The starting design is an antibody Fv modelled against a DsrE family protein from Pseudomonadota, with each chain numbered sequentially. Everything said here about structures and binding comes from computational prediction, and none of it has been measured.

Target sequence: MSKKHAFVVYSGSGETGRVFHALVHAKQALHRGDVAEVYFAAEGTFWPAALAQPDHAMHGLFDDLLRQEVIRGACENCARAFGHAESAGQVCSLISGPQESFGQIDILGLEDAGYRVWLF

Starting design: VH: EVKLVESGGGLVKPGGSLKLSCAASGFTFNEDEMSWVRQTPEKRLEWVVSIDPAGLYKYLDSVKGRFTVSRDNARNILYLQMTSLRSEDTAMYFCARDGRTPSGRSIGMDVWGAGTSVTVSS VL: DVLMTQTPLSLPVSLGDQASISCRSSQTVEYSSGINKLDWFLQKPGQSPKLLIYKASNRASGVPDRFSGSGSGTDFTLKISRVEAEDLGVYYCFQSHKQPPTFGGGTKLEIK

The predicted pose of the binder on its target:
């Protein structure tokens, strides 16, 4: 059976290597026939707008993952708190977690739903 | 056969509460995103809320704080708890599955229930 | 919110005619180059909506090839090459790129 992976990016604009590896491993999961999903939270809600810019070095990788619907969304509360809600919302969904996760991306709920969760 | 059956609708006064249920069968419920969509008496369709298998959700702004979506993956049931109901919430409420390929790509809302009617009136 | 404007509101046809329904969005519904999050639904009298077209041009399972979708960005068209009685009802376009997802107001396909 194929595996399911959730890659959650918390790291912000100063940690390009972390978002790069999250996207690379999402692509690796697809090559293995697995399900891959990428989420942006905390300072990482910066990335959707930045990666959507055609001149960004990782744009091609990001756009490919968007086309394959791997990019699942950005935490709404985080995006608003860090000033990225409008810009990220033009690129991907703004999503909320349940009350149990205090509205945040529910990494424990993802685990319960059968995802292997990877934090960046 | 993939099937969705809504229940729990009815007549309530403004400010009242209702809890809608949607029983799912014929597919792997715990792998699919589910939505509630309503149709007003004027036949306008309006998306209300979506919830994914992990419980992550998005709401229509006008229902935030009043409606709570949840899912019971063990029983294959989607719920919509509605409180502080208003006349503009009067509609037929449908549950729908957002179908996906094995690789996770969306197909759209490919299965709908028949709906359950909610009327908010004095 | 993204406003979805459908034209015409009512489209009277004879069986066998070609029919064309337009949907225009107030903002782009393209989330990646070449992919438009625009779906078409048909609601027959007394029934729930049924998916016809997803991502602008893909027919859903079981949908006849006389249905075709086209367009990109903000302008979309649903065409029916030869209208049959089973095609009558109300057609809705739907975008899911921008939050909140929104429907058009509907186009009623009916017999002259």
């Amino acid at each position: 059976m194929s595996k399911k992976h959730a890659f959650v990016v918390y790291s912000g604009s100063g940690e390009t290597g972390r978002v790069f590896h999250a996207l690379v491993h999402a692509k690796q999961a697809l090559h293995r026939g697995d399900v891959a999903e990428v989420y942006f939270a905390a300072e990482g809600t910066f990335w959707p707008a930045a990666l959507a810019q055609p001149d960004h070095a990782m744009h091609g990788l990001f756009d490919d993952l968007l086309r394959q619907e791997v990019i699942r969304g950005a935490c709404e509360n985080c995006a608003r708190a860090f000033g990225h809600a409008e810009s990220a919302g033009q690129v991907c969904s703004l999503i909320s977690g349940p009350q149990e996760s205090f509205g945040q991306i529910d990494i424990l709920g993802l685990e319960d739903a059968g995802y292997r969760v990877w934090l960046f | 056969e993939v099937k969705l059956v809504e229940s729990g609708g009815g007549l309530v006064k403004p400010g009242g509460s209702l809890k809608l249920s949607c029983a799912a069968s014929g597919f792997t419920f715990n792998e699919d995103e589910m939505s509630w969509v309503r149709q007003t008496p004027e036949k306008r369709l309006e998306w209300v809320v979506s919830i994914d298998p992990a419980g992550l959700y998005k709401y229509l702004d006008s229902v935030k704080g009043r409606f709570t979506v949840s899912r019971d993956n063990a029983r294959n049931i989607l719920y919509l708890q509605m409180t502080s109901l208003r006349s503009e919430d009067t509609a037929m409420y449908f549950c729908a599955r957002d179908g996906r390929t094995p690789s996770g790509r969306s197909i759209g809302m490919d299965v709908w229930g028949a709906g359950t009617s909610v009327t908010v009136s004095s | 919110d993204v406003l979805m404007t459908q034209t015409p509101l009512s489209l009277p046809v004879s069986l066998g005619d070609q029919a064309s329904i337009s949907c225009r969005s107030s903002q782009t519904v393209e989330y990646s180059s070449g992919i438009n999050k625009l779906d078409w639904f048909l609601q027959k009298p007394g029934q729930s909506p049924k998916l016809l077209i997803y991502k602008a041009s893909n027919r859903a399972s079981g949908v006849p090839d006389r249905f075709s979708g086209s367009g990109s960005g903000t302008d979309f068209t649903l065409k029916i090459s030869r209208v049959e009685a089973e095609d009558l009802g109300v057609y809705y376009c739907f975008q899911s790129h921008k939050q909140p997802p929104t429907f058009g107001g509907g186009t009623k396909l009916e017999i002259k």

Heavy CDR-H2 lies along a target strand, where heavy Y57 pairs its backbone with target S96. Light CDR-L1 rests on the helix carrying target D63, L66 and R67. Between them, heavy R100 and light K55 form salt bridges with target E69, and heavy E33 forms one with target R72. Each trial alters the parent, meaning the best design so far.

What happens with heavy L56I, heavy G104W and light K98Y together? Heavy L56 packs against target Y39, I105 and D106, while heavy G104 grazes target E69 and light K98 grazes target Q90. Predicted affinity is much lower, and the variant has no reliable pose. Tryptophan may be too bulky to replace glycine in CDR-H3, though the three effects cannot be separated.

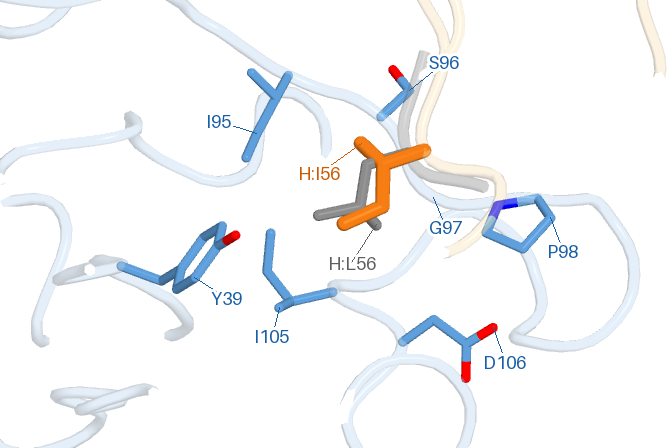
Heavy L56I near target Y39, I105 and D106, with the old side chain gray, the new one orange and target residues blue. Here and below, any dashes link polar atoms that lie close in one sampled model; the text goes by what most predictions agree on, which may be fewer bonds.

How does the parent respond to heavy P53M, heavy A54V and light K55N? Heavy P53 brushes target A113, heavy A54 sits against target L110, and light K55 pairs with target E69. The variant is predicted to bind far worse, and its placement is uncertain. Asparagine cannot keep the salt bridge, and the two larger side chains may crowd CDR-H2.

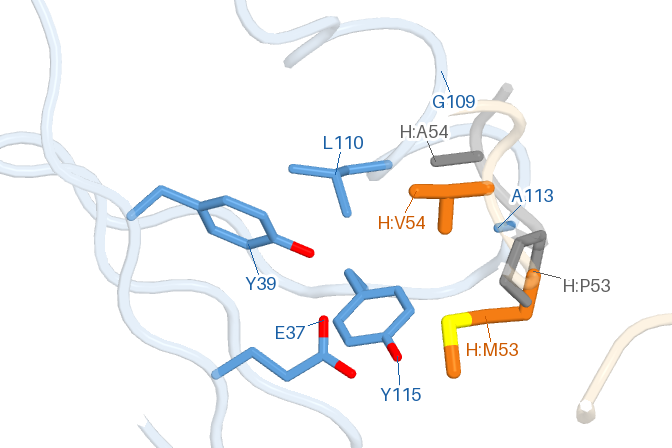
Heavy A54V and P53M near target G109, L110 and A113.

What about heavy G104V with light Y31D and G34S? Heavy G104 lies at the edge of target E69, light Y31 rests on target L66, and light G34 has no lasting contact. The combination is computed to be unfavorable, with no dependable pose. A likely cost is placing a charged aspartate against the nonpolar leucine.

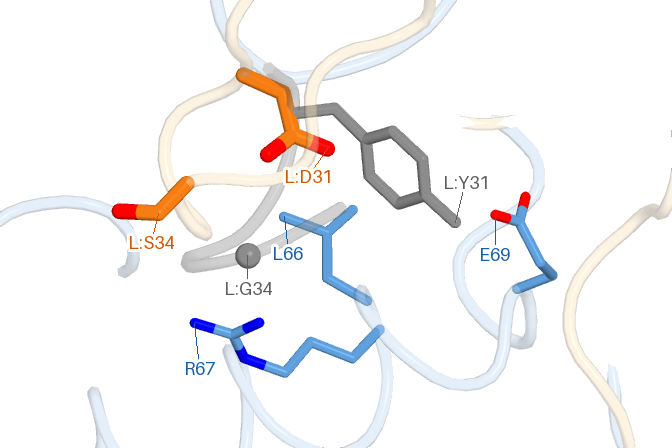
Light Y31D and G34S near target L66, R67 and E69.

Where do heavy E31H, heavy S106P and light I35V lead? Heavy E31 has no steady partner, heavy S106 hydrogen-bonds to target E69 through backbone and side chain, and light I35 leans on target R67. Predicted affinity is lower, and the complex is poorly defined. Proline may force an unsuitable bend on CDR-H3, while valine offers the arginine less surface.

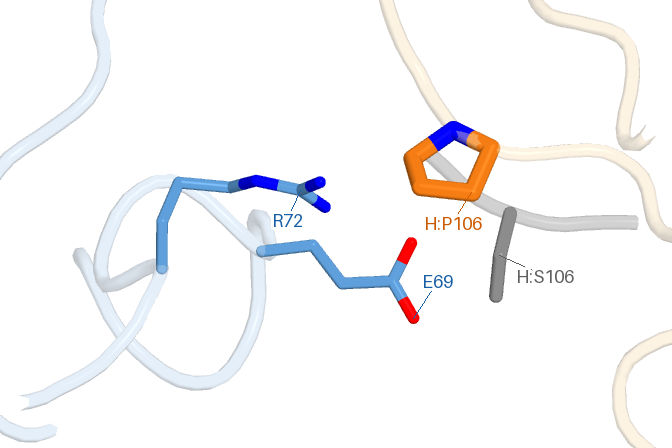
Heavy S106P near target E69 and R72.

Suppose the light chain takes Y31E, S33Y and K55R: what follows? Light Y31 covers target L66, light S33 skims target D63 and R67, and light K55 bridges to target E69. Binding is predicted to be much worse, with no settled pose. Arginine keeps the positive charge, so suspicion falls more on another acid beside the leucine, or on the added bulk of tyrosine.

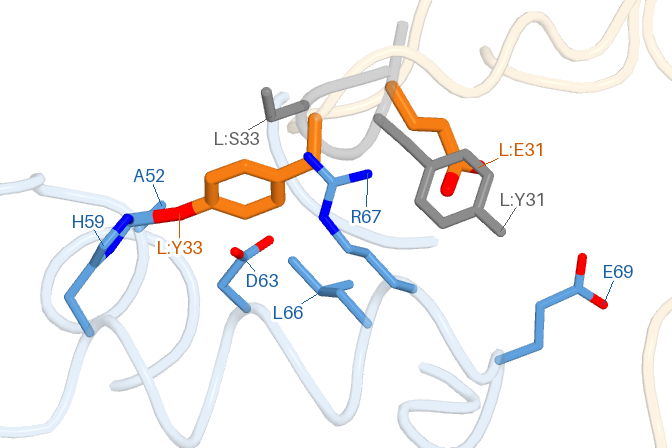
Light S33Y and Y31E near target D63, L66 and R67.

What is the effect of heavy G55L, heavy R100W and light S33Q? Heavy G55 just reaches target P98, heavy R100 pairs with target E69 while lying near the like-charged R72, and light S33 lightly meets the helix. These substitutions are computed to be strongly unfavorable, and no trustworthy pose emerges. Leucine may strain the CDR-H2 turn, and tryptophan may fit poorly among the charged residues.

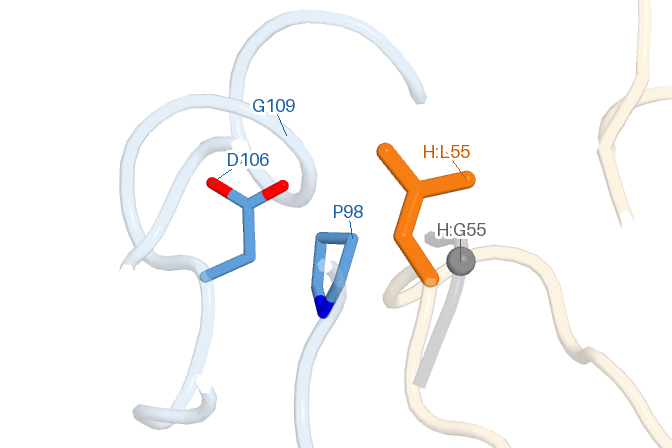
Heavy G55L near target P98, D106 and G109.

How do heavy Y57W, heavy P102F and light S33R fare? Heavy Y57 lies along target S96, G97 and P98, hydrogen-bonding to the backbone of the first two. Heavy P102 only grazes target V35, as light S33 does D63 and R67. Predicted affinity is far lower, and the model cannot place the variant reliably. The larger indole may not fit the tyrosine's seat, although the phenylalanine could also disturb CDR-H3.

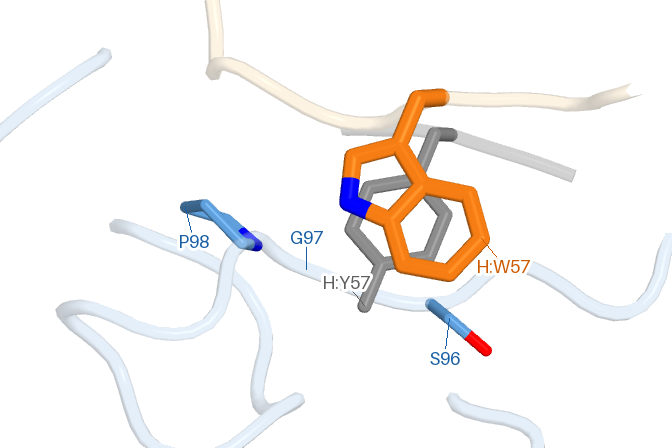
Heavy Y57W beside target S96, G97 and P98.

What if light S33R comes with heavy A54G and R100K instead? The old residues offer a faint touch on the helix, packing on target L110 and a salt bridge to target E69, respectively. Predicted affinity is about the same, so the parent stays. Heavy G54 only skims L110 and its neighbors, and heavy K100 loses the bridge. Light R33 gains a backbone hydrogen bond to target R67 but brings like charges together. The lost contacts seem dispensable or compensated, and S33R alone is unlikely to explain the previous trial.

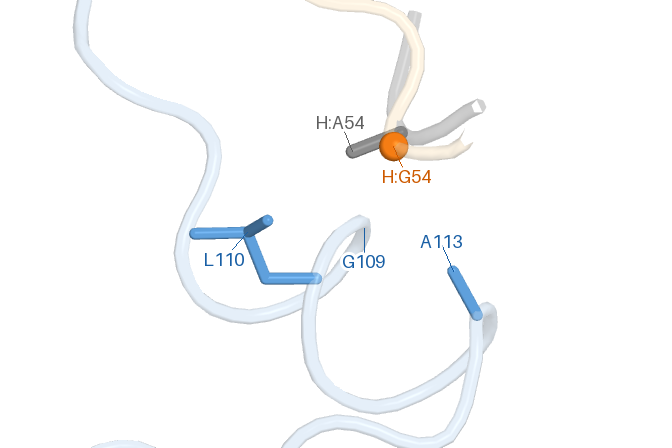
Heavy A54G near target G109, L110 and A113.

What comes of heavy Y57L, K58L and G104K? Heavy Y57 pairs with the target strand, heavy K58 packs on target I95, and heavy G104 is barely in reach of target E69. The design is predicted to bind worse and has no clear pose. Leucine can make the same backbone bonds as tyrosine, so the ring's shape may matter, though either companion could be responsible.

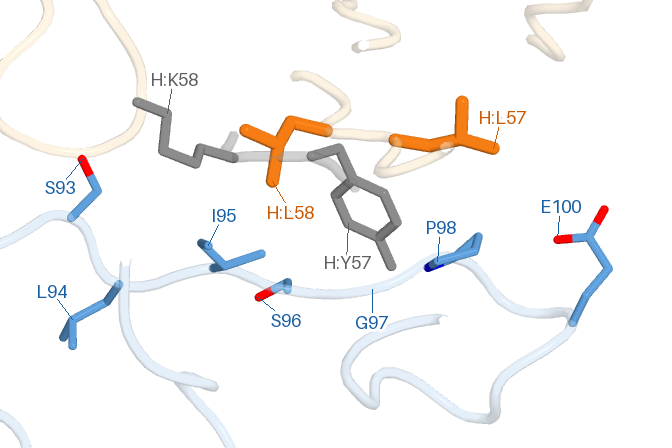
Heavy Y57L and K58L along target I95, S96, G97 and P98.

How does heavy L56I behave alongside light S32D and I35Q? Heavy L56 contacts target Y39, I105 and D106, light S32 hydrogen-bonds to target D63, and both light residues pack on target R67. The set is computed to be roughly neutral and is not carried forward. Heavy I56 keeps Y39 and shifts toward target I95 and L110, which suggests it is not the main problem in the first trial. Light D32 bonds to target H59 and D63, while light Q35 and S33 bond to R67. These gains may be offset by the acid's closeness to D63 and by a lost bond from heavy S106 to target E69.

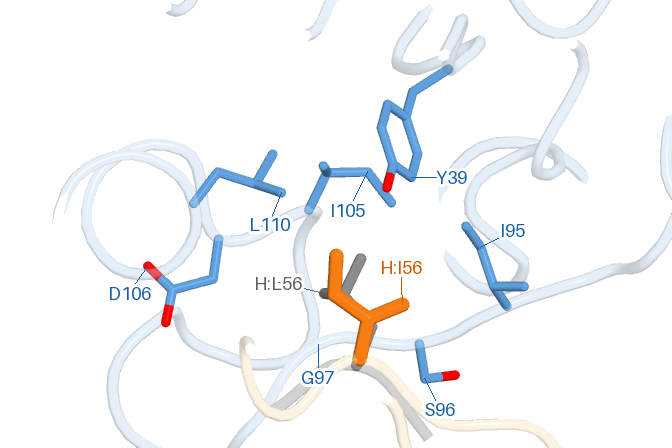
Heavy L56I among target Y39, I95, I105, D106 and L110.

What do heavy D52E, light Y31V and light H97F bring? Heavy D52 brushes target Y39, light Y31 packs on target L66, and light H97 brushes target Q90. The variant is predicted to bind about as well as the parent, which remains in place. Heavy E52 stays marginal, light F97 packs on target Q90 and V91, and light V31 still meets L66. Set beside the two acids tried earlier, valine suggests that nonpolar contact matters more here than an aromatic ring.

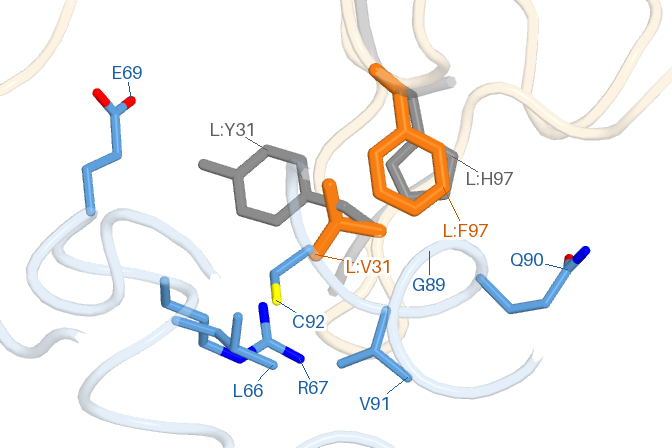
Light Y31V and H97F near target L66, Q90 and V91.

Next, what of heavy Y57S, R105F and S106V? Heavy Y57 lies on the target strand, heavy R105 packs against and hydrogen-bonds to target Q68, and heavy S106 bonds to target E69. Much lower affinity is predicted, without a credible pose. Losing the ring and two polar side chains probably weakens two parts of the interface at once.

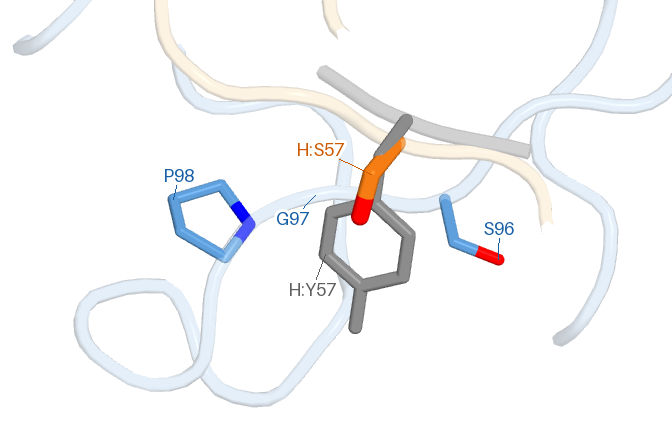
Heavy Y57S beside target S96, G97 and P98, with the variant laid onto the parent's pose.

How does the interface take heavy Y57P, heavy K58S and light S33D? The two heavy residues cover target I95 through P98, and light S33 sits lightly by target D63 and R67. The result is computed to be very unfavorable, and the pose is unresolved. Proline lacks the backbone NH used in strand pairing, serine offers I95 little surface, and aspartate may repel D63.

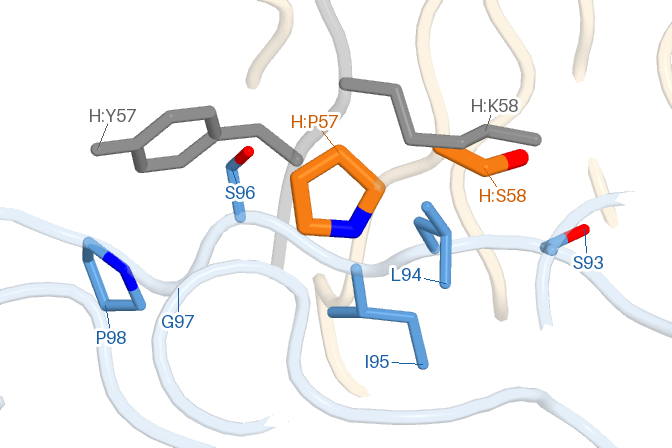
Heavy Y57P and K58S along target I95, S96, G97 and P98.

What follows from heavy G104T, heavy S106G and light I35L? Heavy G104 grazes target E69, heavy S106 hydrogen-bonds to it, and light I35 packs on target R67. Predicted affinity is much higher, and this design becomes the parent. Heavy T104 has no steady contact, heavy G106 barely reaches E69, and light L35 still packs on R67. Elsewhere, heavy R100 trades E69 for a salt bridge with target E37 and packs on target R72, while heavy K58 bonds to target S93. Leucine may fit the arginine's aliphatic stem better, or CDR-H3 may settle differently, but the local contacts do not explain so large a gain.

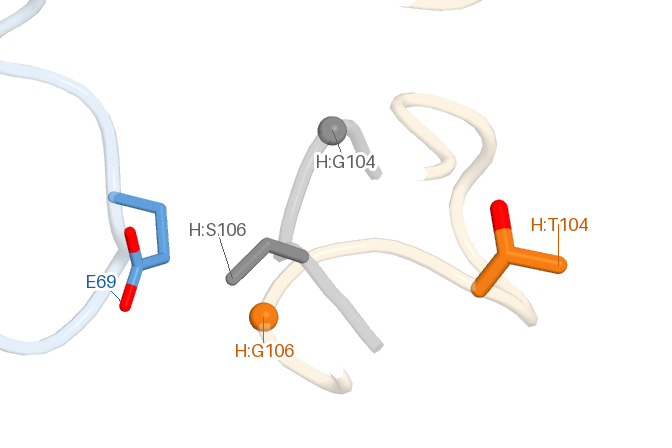
Heavy S106G and G104T near target E69.

What happens when heavy T104G and G106S restore the original heavy chain and light P101Y is added? In the parent, heavy T104 and light P101 have no steady partners, and heavy G106 only skims target E69. The variant is predicted to bind better and becomes the parent, keeping light L35. Light Y101 hydrogen-bonds to target S93, heavy S106 regains its bonds to E69, and heavy R105 again engages target Q68. Heavy L56 lets go of target I105 and D106. Tyrosine probably helps by reaching a polar partner that proline cannot, though the reversions may contribute.

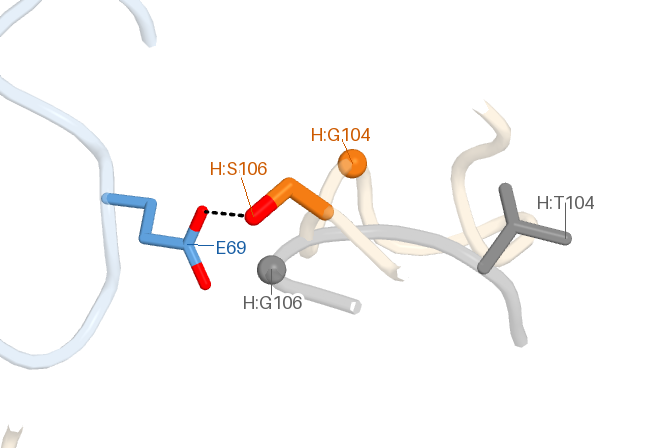
Heavy G106S and T104G near target E69.

And how do light Y31W, S33G and Y101F compare? Light Y31 now packs on target L66 and bonds to the backbone of target I71, light S33 bonds to target D63 and R67, and light Y101 bonds to target S93. Predicted affinity is lower, so the parent stands. Light W31 keeps the L66 packing without the hydrogen bond, while light G33 and F101 merely brush their former partners. Each substitution removes a hydroxyl, and the combined loss of hydrogen bonds is the likely cost.

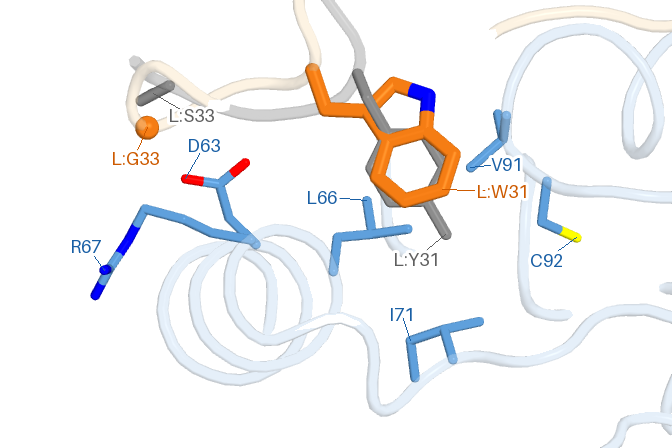
Light Y31W and S33G near target D63, L66, R67 and I71.

The best design overall differs from the start only by light I35L and P101Y. It has a confidently modelled interface and is predicted to bind far better than the start, although neither substitution is tested alone.

Final design: VH: EVKLVESGGGLVKPGGSLKLSCAASGFTFNEDEMSWVRQTPEKRLEWVVSIDPAGLYKYLDSVKGRFTVSRDNARNILYLQMTSLRSEDTAMYFCARDGRTPSGRSIGMDVWGAGTSVTVSS VL: DVLMTQTPLSLPVSLGDQASISCRSSQTVEYSSGLNKLDWFLQKPGQSPKLLIYKASNRASGVPDRFSGSGSGTDFTLKISRVEAEDLGVYYCFQSHKQPYTFGGGTKLEIK

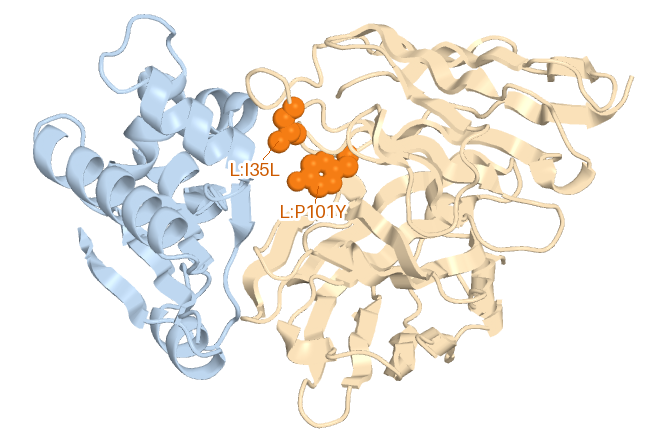
The final complex, with the target pale blue, the binder pale orange and the side chains that differ from the start as orange spheres.

Along the target's strand, the predictions favor tyrosine at heavy 57 pairing with S96, flanked by an aliphatic residue at heavy 56 against Y39 and lysine at heavy 58 against I95. Tyrosine at light 101 adds a hydroxyl for target S93. On the helix, they favor nonpolar surface at light 31 against target L66, preferably tyrosine, with serine at light 33 for D63 and leucine at light 35 against R67. Between these patches, the favored design meets target E69 with light K55 and heavy S106, Q68 with heavy R105, and R72 with heavy E33.

The predictions argue against replacing heavy Y57, putting an acid at light 31, enlarging heavy 53 to 55, placing proline at heavy 106, or stripping the light chain's contacting hydroxyls. Each of those warnings comes from substitutions made in groups, so they are tendencies and do not fix the cost of any single change.